The target is a CENP-V/GFA domain-containing protein from Teratosphaeriaceae.

Target sequence, possibly a single domain: MPDFPWPEATEEEATYDLHCHCGTIRYTITISPPLYAEHSAKGDQYPAVECACSWCQRNGEICVHPLSKNVKWIHGGDHRNEYYFGKKIAPHWFCKTCASTLGGDMGPLMKKMGMEERMTINLRMLKDFDRTKLKINPVTAMKEAQPKYEDYIDRLYAESNEK

Starting nanobody, numbered sequentially along the chain: QVKLEESGGGLVQAGGSLRLSCAASGRTWHFFSDGWFRQTPGKERELVAAIQWNGKKTHYADSVKGRFTISRDNAKSTVYLQMNSLKPEDTAVYYCAAIFFSFFMLYWGPGTQVTVSS

This is the structural model for those sequences.
Amino acid sequence: MPDFPWPEATEEEATYDLHCHCGTIRYTITISPPLYAEHSAKGDQYPAVECACSWCQRNGEICVHPLSKNVKWIHGGDHRNEYYFGKKIAPHWFCKTCASTLGGDMGPLMKKMGMEERMTINLRMLKDFDRTKLKINPVTAMKEAQPKYEDYIDRLYAESNEK
Amino acid sequence: QVKLEESGGGLVQAGGSLRLSCAASGRTWHFFSDGWFRQTPGKERELVAAIQWNGKKTHYADSVKGRFTISRDNAKSTVYLQMNSLKPEDTAVYYCAAIFFSFFMLYWGPGTQVTVSS
């Protein structure tokens, strides 16, 4: 099992269309190897990640990590809201209108580590999404990622006189 | 649970050497990249060196190229920073860092002091 959430690129790549549920945010990713086996002459297939961290588990995200330069915001890119959690280092994006979760921006953190910038992209936003066309690897190690799941019930009582 | 612990810091004379170690409890295959950062009072932490899990790609700050070497031993879940030809400018708290790139998670150790006297 690779330690990376993304494979090494090959000489084959493909471009895929994505959009949020309401359609306001439209974008493409170019990724190598291709997401679908039939898009590769060699049958290579990018293994997407089904993450078990507290955020992804609650949102059902299926992620890939393209280079930031290979993500193009075609329409409505400014219609994203941002959510920060944990150490609040990087934004997680969702649509202002339909709440679709899109992924997030790893770029500044990767640049600090001397690496090419990447984004996390939620493949559930693929045009004509079909789980059976994807190679999906579960990543159970992310259950240990901070922050772990909390129900936060005590936070609610601390903000209320009706304890 | 991921935990990072640095060791090997201390006082050394200019021109000397130190080897820092960062032991990770948990699984090193969980980390995409490991790095060493350093910080002096009143400044932001700066990257010193980084290494990918497979050891094939490294990156060094210009100020340490040719003097410092980062390496990792996956069997021991440990990352090393060999620091040679130390200068007083290298005096800082050195932090080990590890990243899960899928989820923007950055883990730090508590830091170890390196002091280089003239």

All effects on binding described here, like the structures behind them, are computed predictions rather than laboratory measurements.

## Mutant 1: S33G and S102E

The starting nanobody is the first template. Its S33, in CDR1, grazes target M113 and M115, and its S102, in CDR3, rests against target H65. With S33G and S102E, predicted affinity falls. The mutant cannot be placed reliably on the target and is dropped. Added flexibility at 33 or the charge at 102 could be responsible.

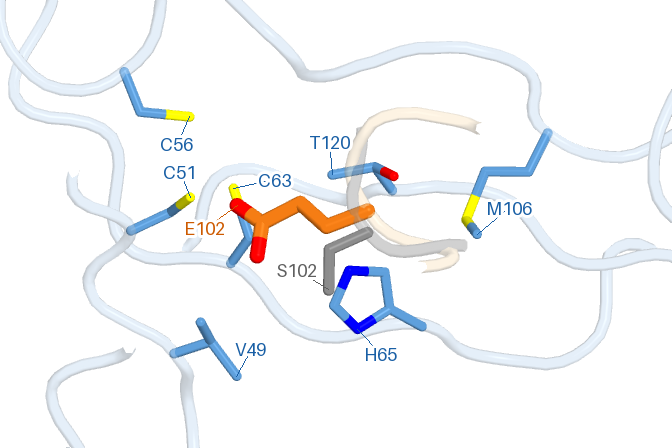
S102E near target C51, H65 and M106, with the old side chain gray, the new one orange and target residues blue. Each close-up shows one of several predicted models, with close polar atoms joined by dashes; the description keeps to bonds found in a majority of the models.

## Mutant 2: I99D

I99 in CDR3 lies against L109 and M113 on a target helix. With I99D in place, the binder is expected to bind worse, and the template stands. No dependable pose emerges. Aspartate probably pays to shed its water beside two nonpolar side chains that offer its charge no partner.

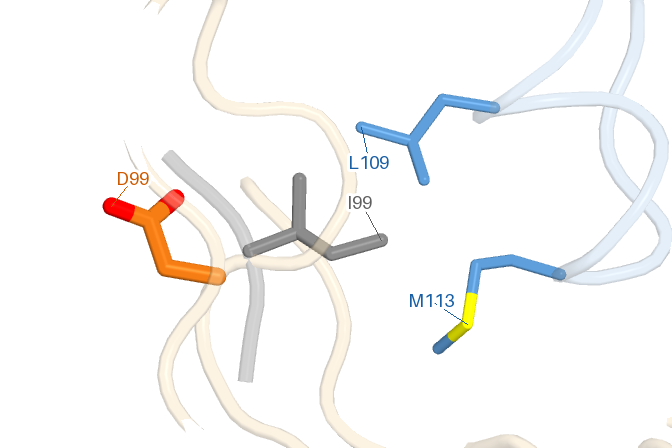
I99D, laid onto the template's pose, with target L109 and M113.

## Mutant 3: H59Y

H59 in CDR2 touches target G114, just past that helix. Upon H59Y, the complex is predicted to form less readily, so histidine stays. The mutant's placement is uncertain. The longer tyrosine may fit poorly so close to the target backbone.

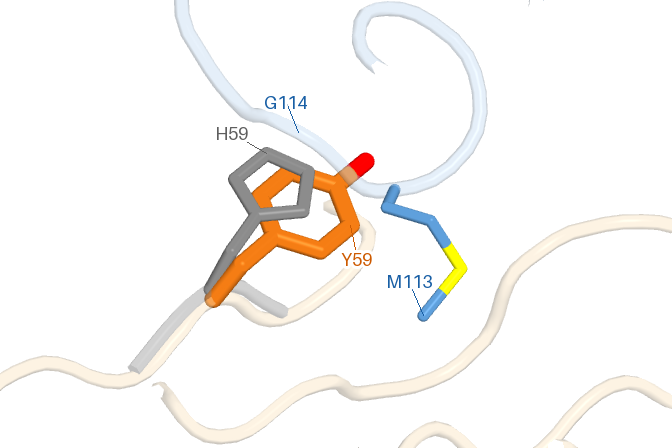
H59Y, laid onto the template's pose, with target M113 and G114.

## Mutant 4: L106Y

The binder's L106, in CDR3, contacts target L109. The predicted outcome of L106Y is probably a loss, and it is not kept. There is no trustworthy pose to interpret, though a rigid ring might suit the helix surface less well than leucine.

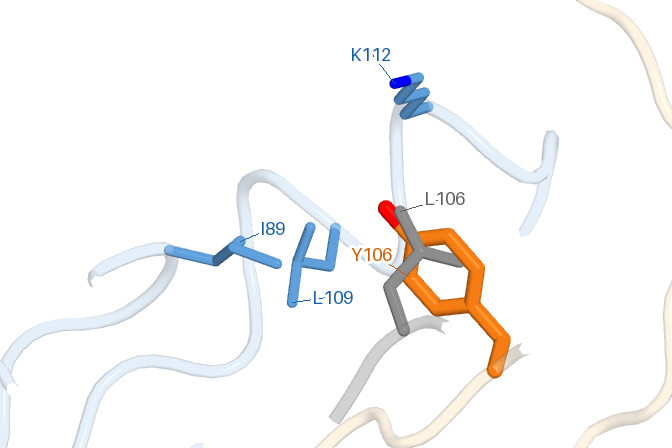
L106Y with target I89, L109 and K112.

## Mutant 5: W53L

W53 in CDR2 leans on F4 near the target's N-terminus. The predicted binding call for W53L is essentially no change, and the template is retained. Leucine makes no lasting target contact, while binder S102 picks up target M142. The tryptophan's contact appears dispensable.

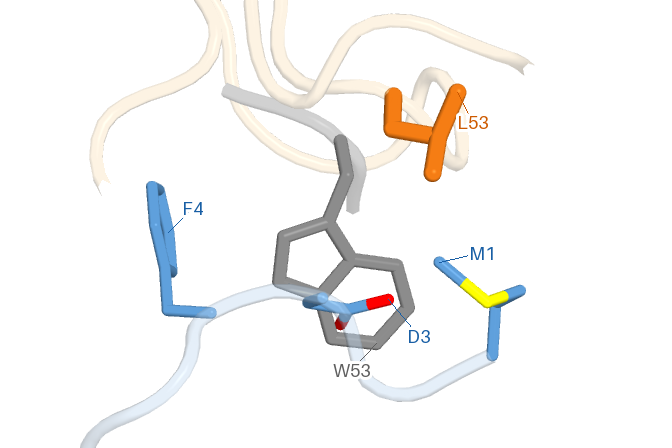
W53L with target M1, D3 and F4.

## Mutant 6: M105E

M105 in CDR3 sits against target A145 and Q146. With M105E, predicted affinity rises, and this mutant becomes the template.

Glutamate only brushes target G86, K87, L109, Q146 and P147. Elsewhere, binder F101 gains target F4, and binder L106 gains K112. Binder Y107 trades its hydrogen bond to the Q146 backbone for contact with K87. An acid may suit the neighborhood of K87, but no salt bridge is seen, so the benefit could also come from CDR3 settling differently.

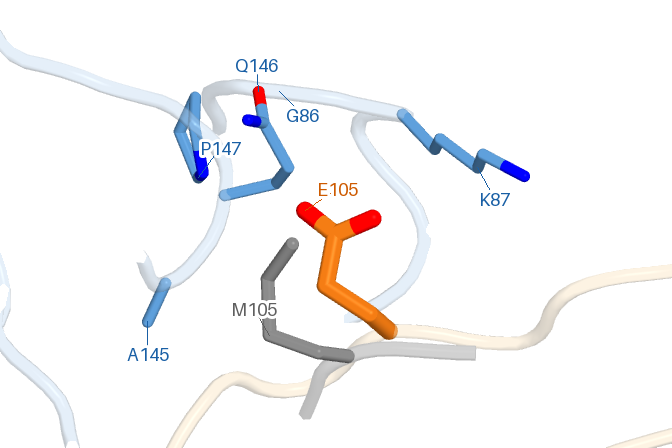
M105E with target G86, K87, A145, Q146 and P147.

## Mutant 7: G35P, F103Y and L106I

G35 in CDR1 lightly touches target M113. In CDR3, F103 covers target C51, C53, M142 and A145, while L106 contacts L109 and K112 and makes a backbone hydrogen bond to K87. With G35P, F103Y and L106I in place, the binder is expected to bind far worse, and all three are discarded. No reliable pose remains. Proline could distort the binder's backbone, but the added hydroxyl at 103 and the altered branching at 106 are also suspects.

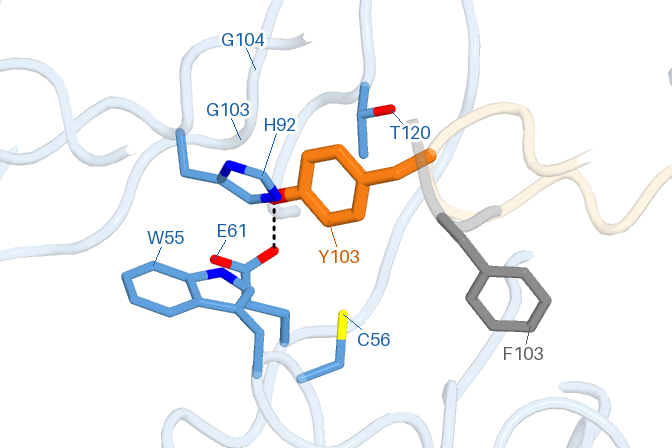
F103Y with nearby target residues including W55, C56, E61 and H92.

## Mutant 8: A50L

A50 in CDR2 meets target M113. Upon A50L, the complex is predicted to form much less readily, and alanine stays. The mutant finds no convincing placement. M113 probably needs the room that a small side chain leaves, so extra bulk hurts even when it is hydrophobic.

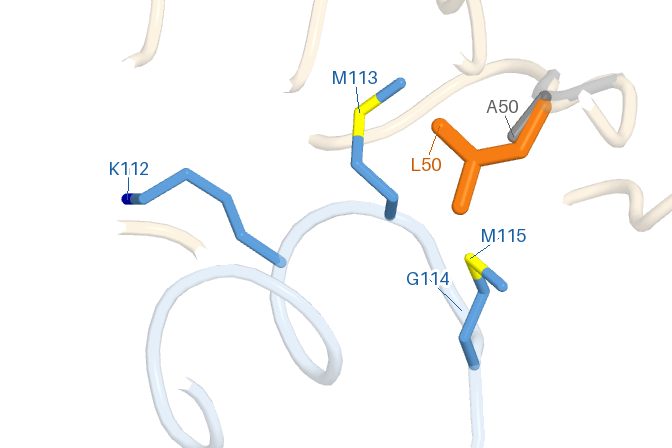
A50L, laid onto the template's pose, with target K112, M113, G114 and M115.

## Mutant 9: A50V, F101Y and F103W

Binder A50 touches target M113, and F103 covers the C51 and C53 patch. F101 in CDR3 contacts target F4, W6, M106, M110 and M115. The predicted outcome of A50V, F101Y and F103W is a loss, leaving the template unchanged.

V50 still touches M113, but the aromatics roughly exchange places: Y101 meets target P5, C51 and M142, and W103 meets F4, W6 and M106. Binder Q52 loses target M115. The larger rings may not fit the earlier arrangement, although valine could contribute too.

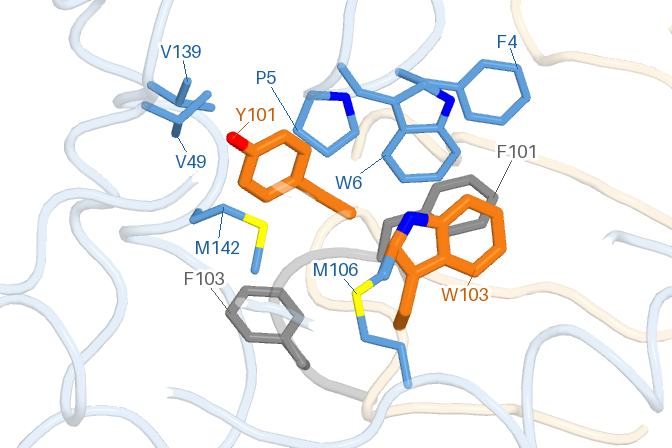
F103W and F101Y, with the old binder laid onto the new pose, beside target F4, P5, W6, M106 and M142.

## Mutant 10: F104P

F104 in CDR3 reaches target A90, H92, G104, M106 and T120, a site built partly from strands. The predicted binding call for F104P is about even, so it is not adopted. Proline keeps only A90 and H92, and binder Y107 loses target K87. Binder F32 gains target P5, W6 and M106, which may compensate for the missing ring.

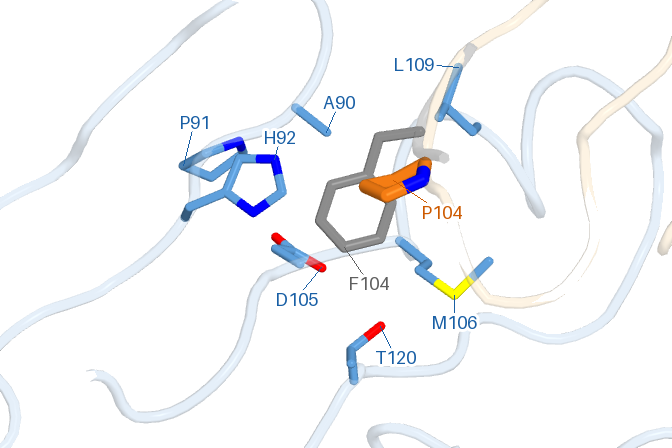
F104P with target A90, H92, M106 and T120.

## Mutant 11: S102R and Y107P

In CDR3, S102 skims target P5, C51 and M142, and Y107 contacts target K87. With S102R and Y107P, predicted affinity holds roughly steady, and the template stays. The binder adopts a different pose, with R102 against target M106 and M142 and P107 just reaching E144. That change makes either mutation hard to judge in the template's geometry.

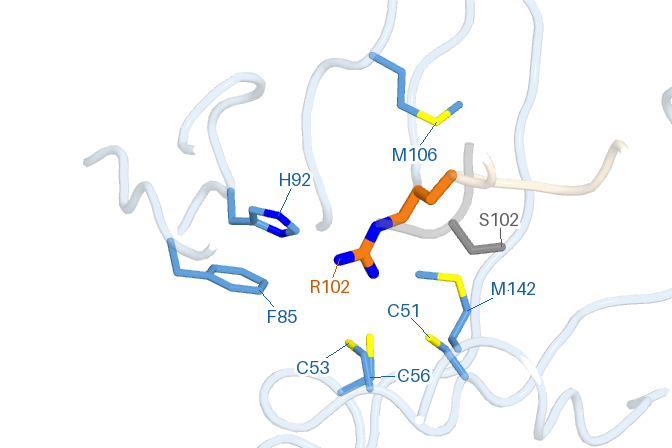
S102R with target C51, C53, M106 and M142.

## Mutant 12: F101T and E105M

Binder F101 contacts the nonpolar cluster of target F4, W6, M106, M110 and M115, while E105 sits loosely near target K87 and Q146. With F101T and E105M in place, the binder is expected to bind far worse, and neither is kept. Its pose is unresolved. Undoing the favorable glutamate likely costs something, and a small polar threonine may serve the cluster poorly.

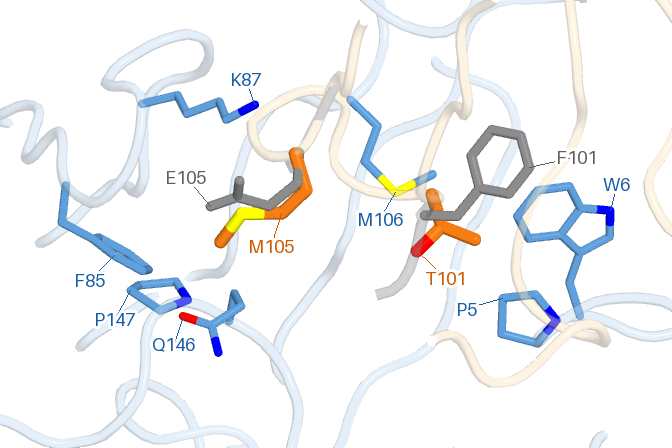
F101T and E105M, laid onto the template's pose, with target W6, K87, M106 and Q146.

## Mutant 13: N54S and I99L

N54 in CDR2 touches and hydrogen bonds to target D3, and I99 in CDR3 lies on target L109 and M113. Upon N54S and I99L, the complex is predicted to form more readily. Both pass into the new template.

S54 has no persistent target contact, and binder Q52 loses M115, but L99 adds M110 to L109 and M113. Better coverage of the helix is a plausible explanation and agrees with the loss for I99D, although neither mutation is tested alone.

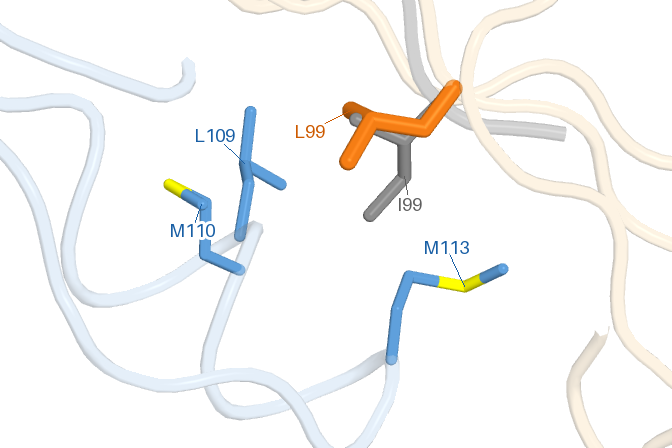
I99L with target L109, M110 and M113.

## Mutant 14: Q52E, A97E and F103Y

Q52 in CDR2 contacts target F4. In CDR3, A97 grazes target M113, and F103 touches target C53 and A145. The predicted outcome of Q52E, A97E and F103Y is a loss, and the template stands.

E52 moves to target M115, E97 forms a salt bridge with K112, and Y103 meets F85, M142, A145 and Q146. Binder S33 gains M115, and binder W53 gains contacts with F4 and P5. These additions do not explain the loss. Placing two acids near methionines may cost more than the salt bridge returns.

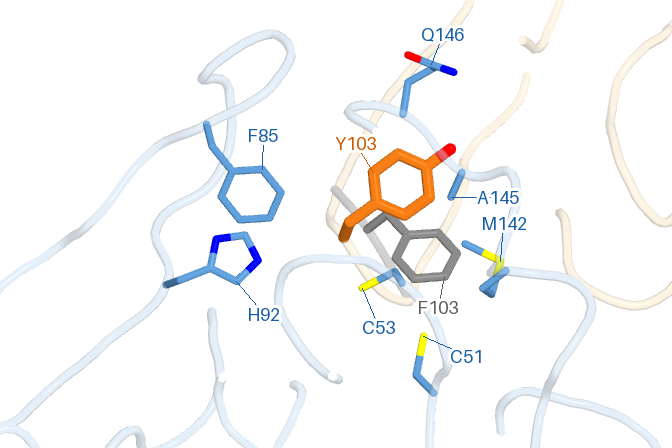
F103Y with target C53, F85, M142, A145 and Q146.

## Mutant 15: S33V

S33 in CDR1 makes only glancing contact with target M113 and M115. The predicted binding call for S33V is a gain, and it becomes the template.

Valine nestles against target M110, M113 and M115, probably filling nonpolar space that serine leaves open. Binder F32 also gains target W6, H65 and M106, while binder F104 loses D105 and binder L106 loses L109.

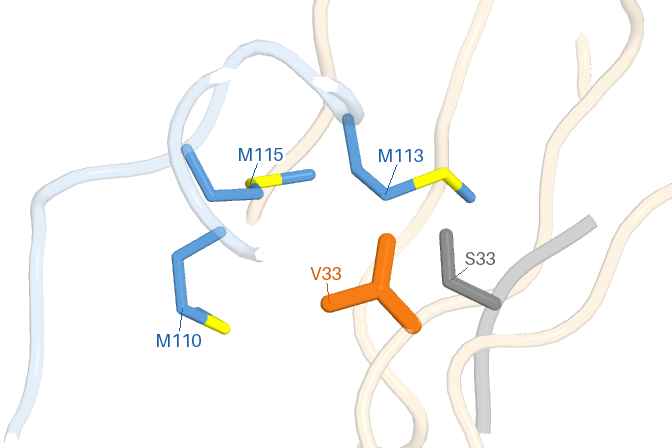
S33V with target M110, M113 and M115.

## Mutant 16: W53V and F101M

Binder W53 touches target P2 and F4, and F101 now lies against target V49, C51, H65 and M142. With W53V and F101M, predicted affinity holds about steady, so neither is carried forward. V53 skims target F4 and P5, and M101 contacts F4 and H65. Neither position appears to require an aromatic ring, echoing W53L.

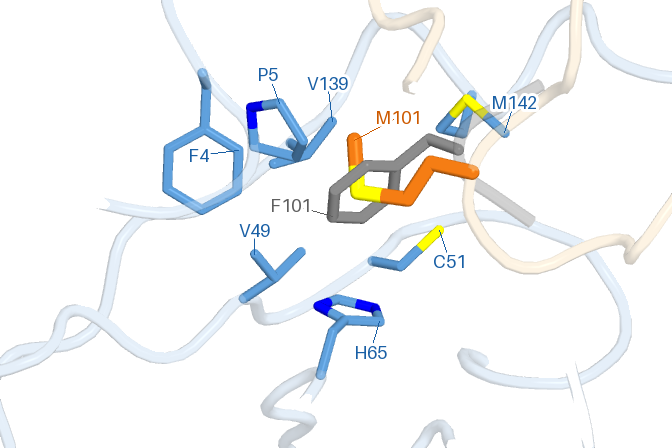
F101M with target F4, V49, C51, H65 and M142.

## Mutant 17: F101V, S102L and F104Y

In CDR3, F101 contacts target V49, C51, H65 and M142, S102 grazes M142, and F104 touches F85 and H92. With F101V, S102L and F104Y in place, the binder is expected to bind better, and all three are kept.

The pose shifts. V101 meets target W6 and M106, and L102 meets P5 and H65. Y104 lies against target A90, H92, G104, D105 and M106, and hydrogen bonds to T120 and the G104 backbone. In CDR1, F32 loses W6, H65 and M106, but F31 gains D3, and H30 gains M1 and a hydrogen bond to the P2 backbone. Tyrosine's hydroxyl may anchor CDR3 while the aliphatic pair covers nonpolar surface, but their contributions cannot be separated.

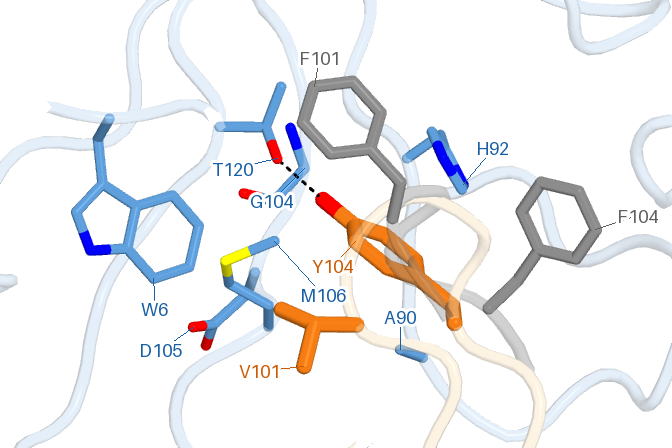
F104Y and F101V with target W6, A90, H92, G104, M106 and T120.

## The resulting design

Mutant 17 is the best overall: QVKLEESGGGLVQAGGSLRLSCAASGRTWHFFVDGWFRQTPGKERELVAAIQWSGKKTHYADSVKGRFTISRDNAKSTVYLQMNSLKPEDTAVYYCAALFVLFYELYWGPGTQVTVSS

It carries S33V, N54S, I99L, F101V, S102L, F104Y and M105E. It is predicted to bind far better than the starting nanobody, and its interface is modelled with confidence.

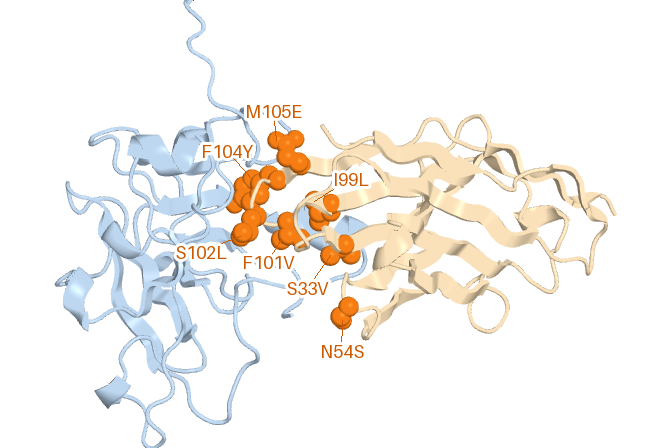
The whole final complex, with the target pale blue, the binder pale orange and side chains that differ from the start as orange spheres.

## What this target wants

The predictions favor nonpolar coverage of target L109, M113 and neighboring M115. Binder V33 and L99 supply it, supported by framework F37 and L47. Position 50 is best left small, with histidine at 59 and probably leucine at 106.

In CDR3, the favored combination has aliphatic residues at 101 and 102 facing target W6, M106, P5 and H65, and phenylalanine at 103 against C51, C53 and A145. It adds tyrosine at 104 for hydrogen bonds to target G104 and T120, and glutamate at 105 beside K87 and Q146. Of these, only the glutamate's benefit is shown in isolation.

Binder H30, F31 and residues 52 to 54 hold the target's N-terminus, where S54 hydrogen bonds to D3 in the final pose. The ring at 53 appears replaceable in earlier templates.

The predictions argue against an acid at 99, leucine at 50 and tyrosine at 59. Tyrosine or tryptophan at 103 and proline at 35 also deserve caution, though they appear only alongside other mutations in losing mutants.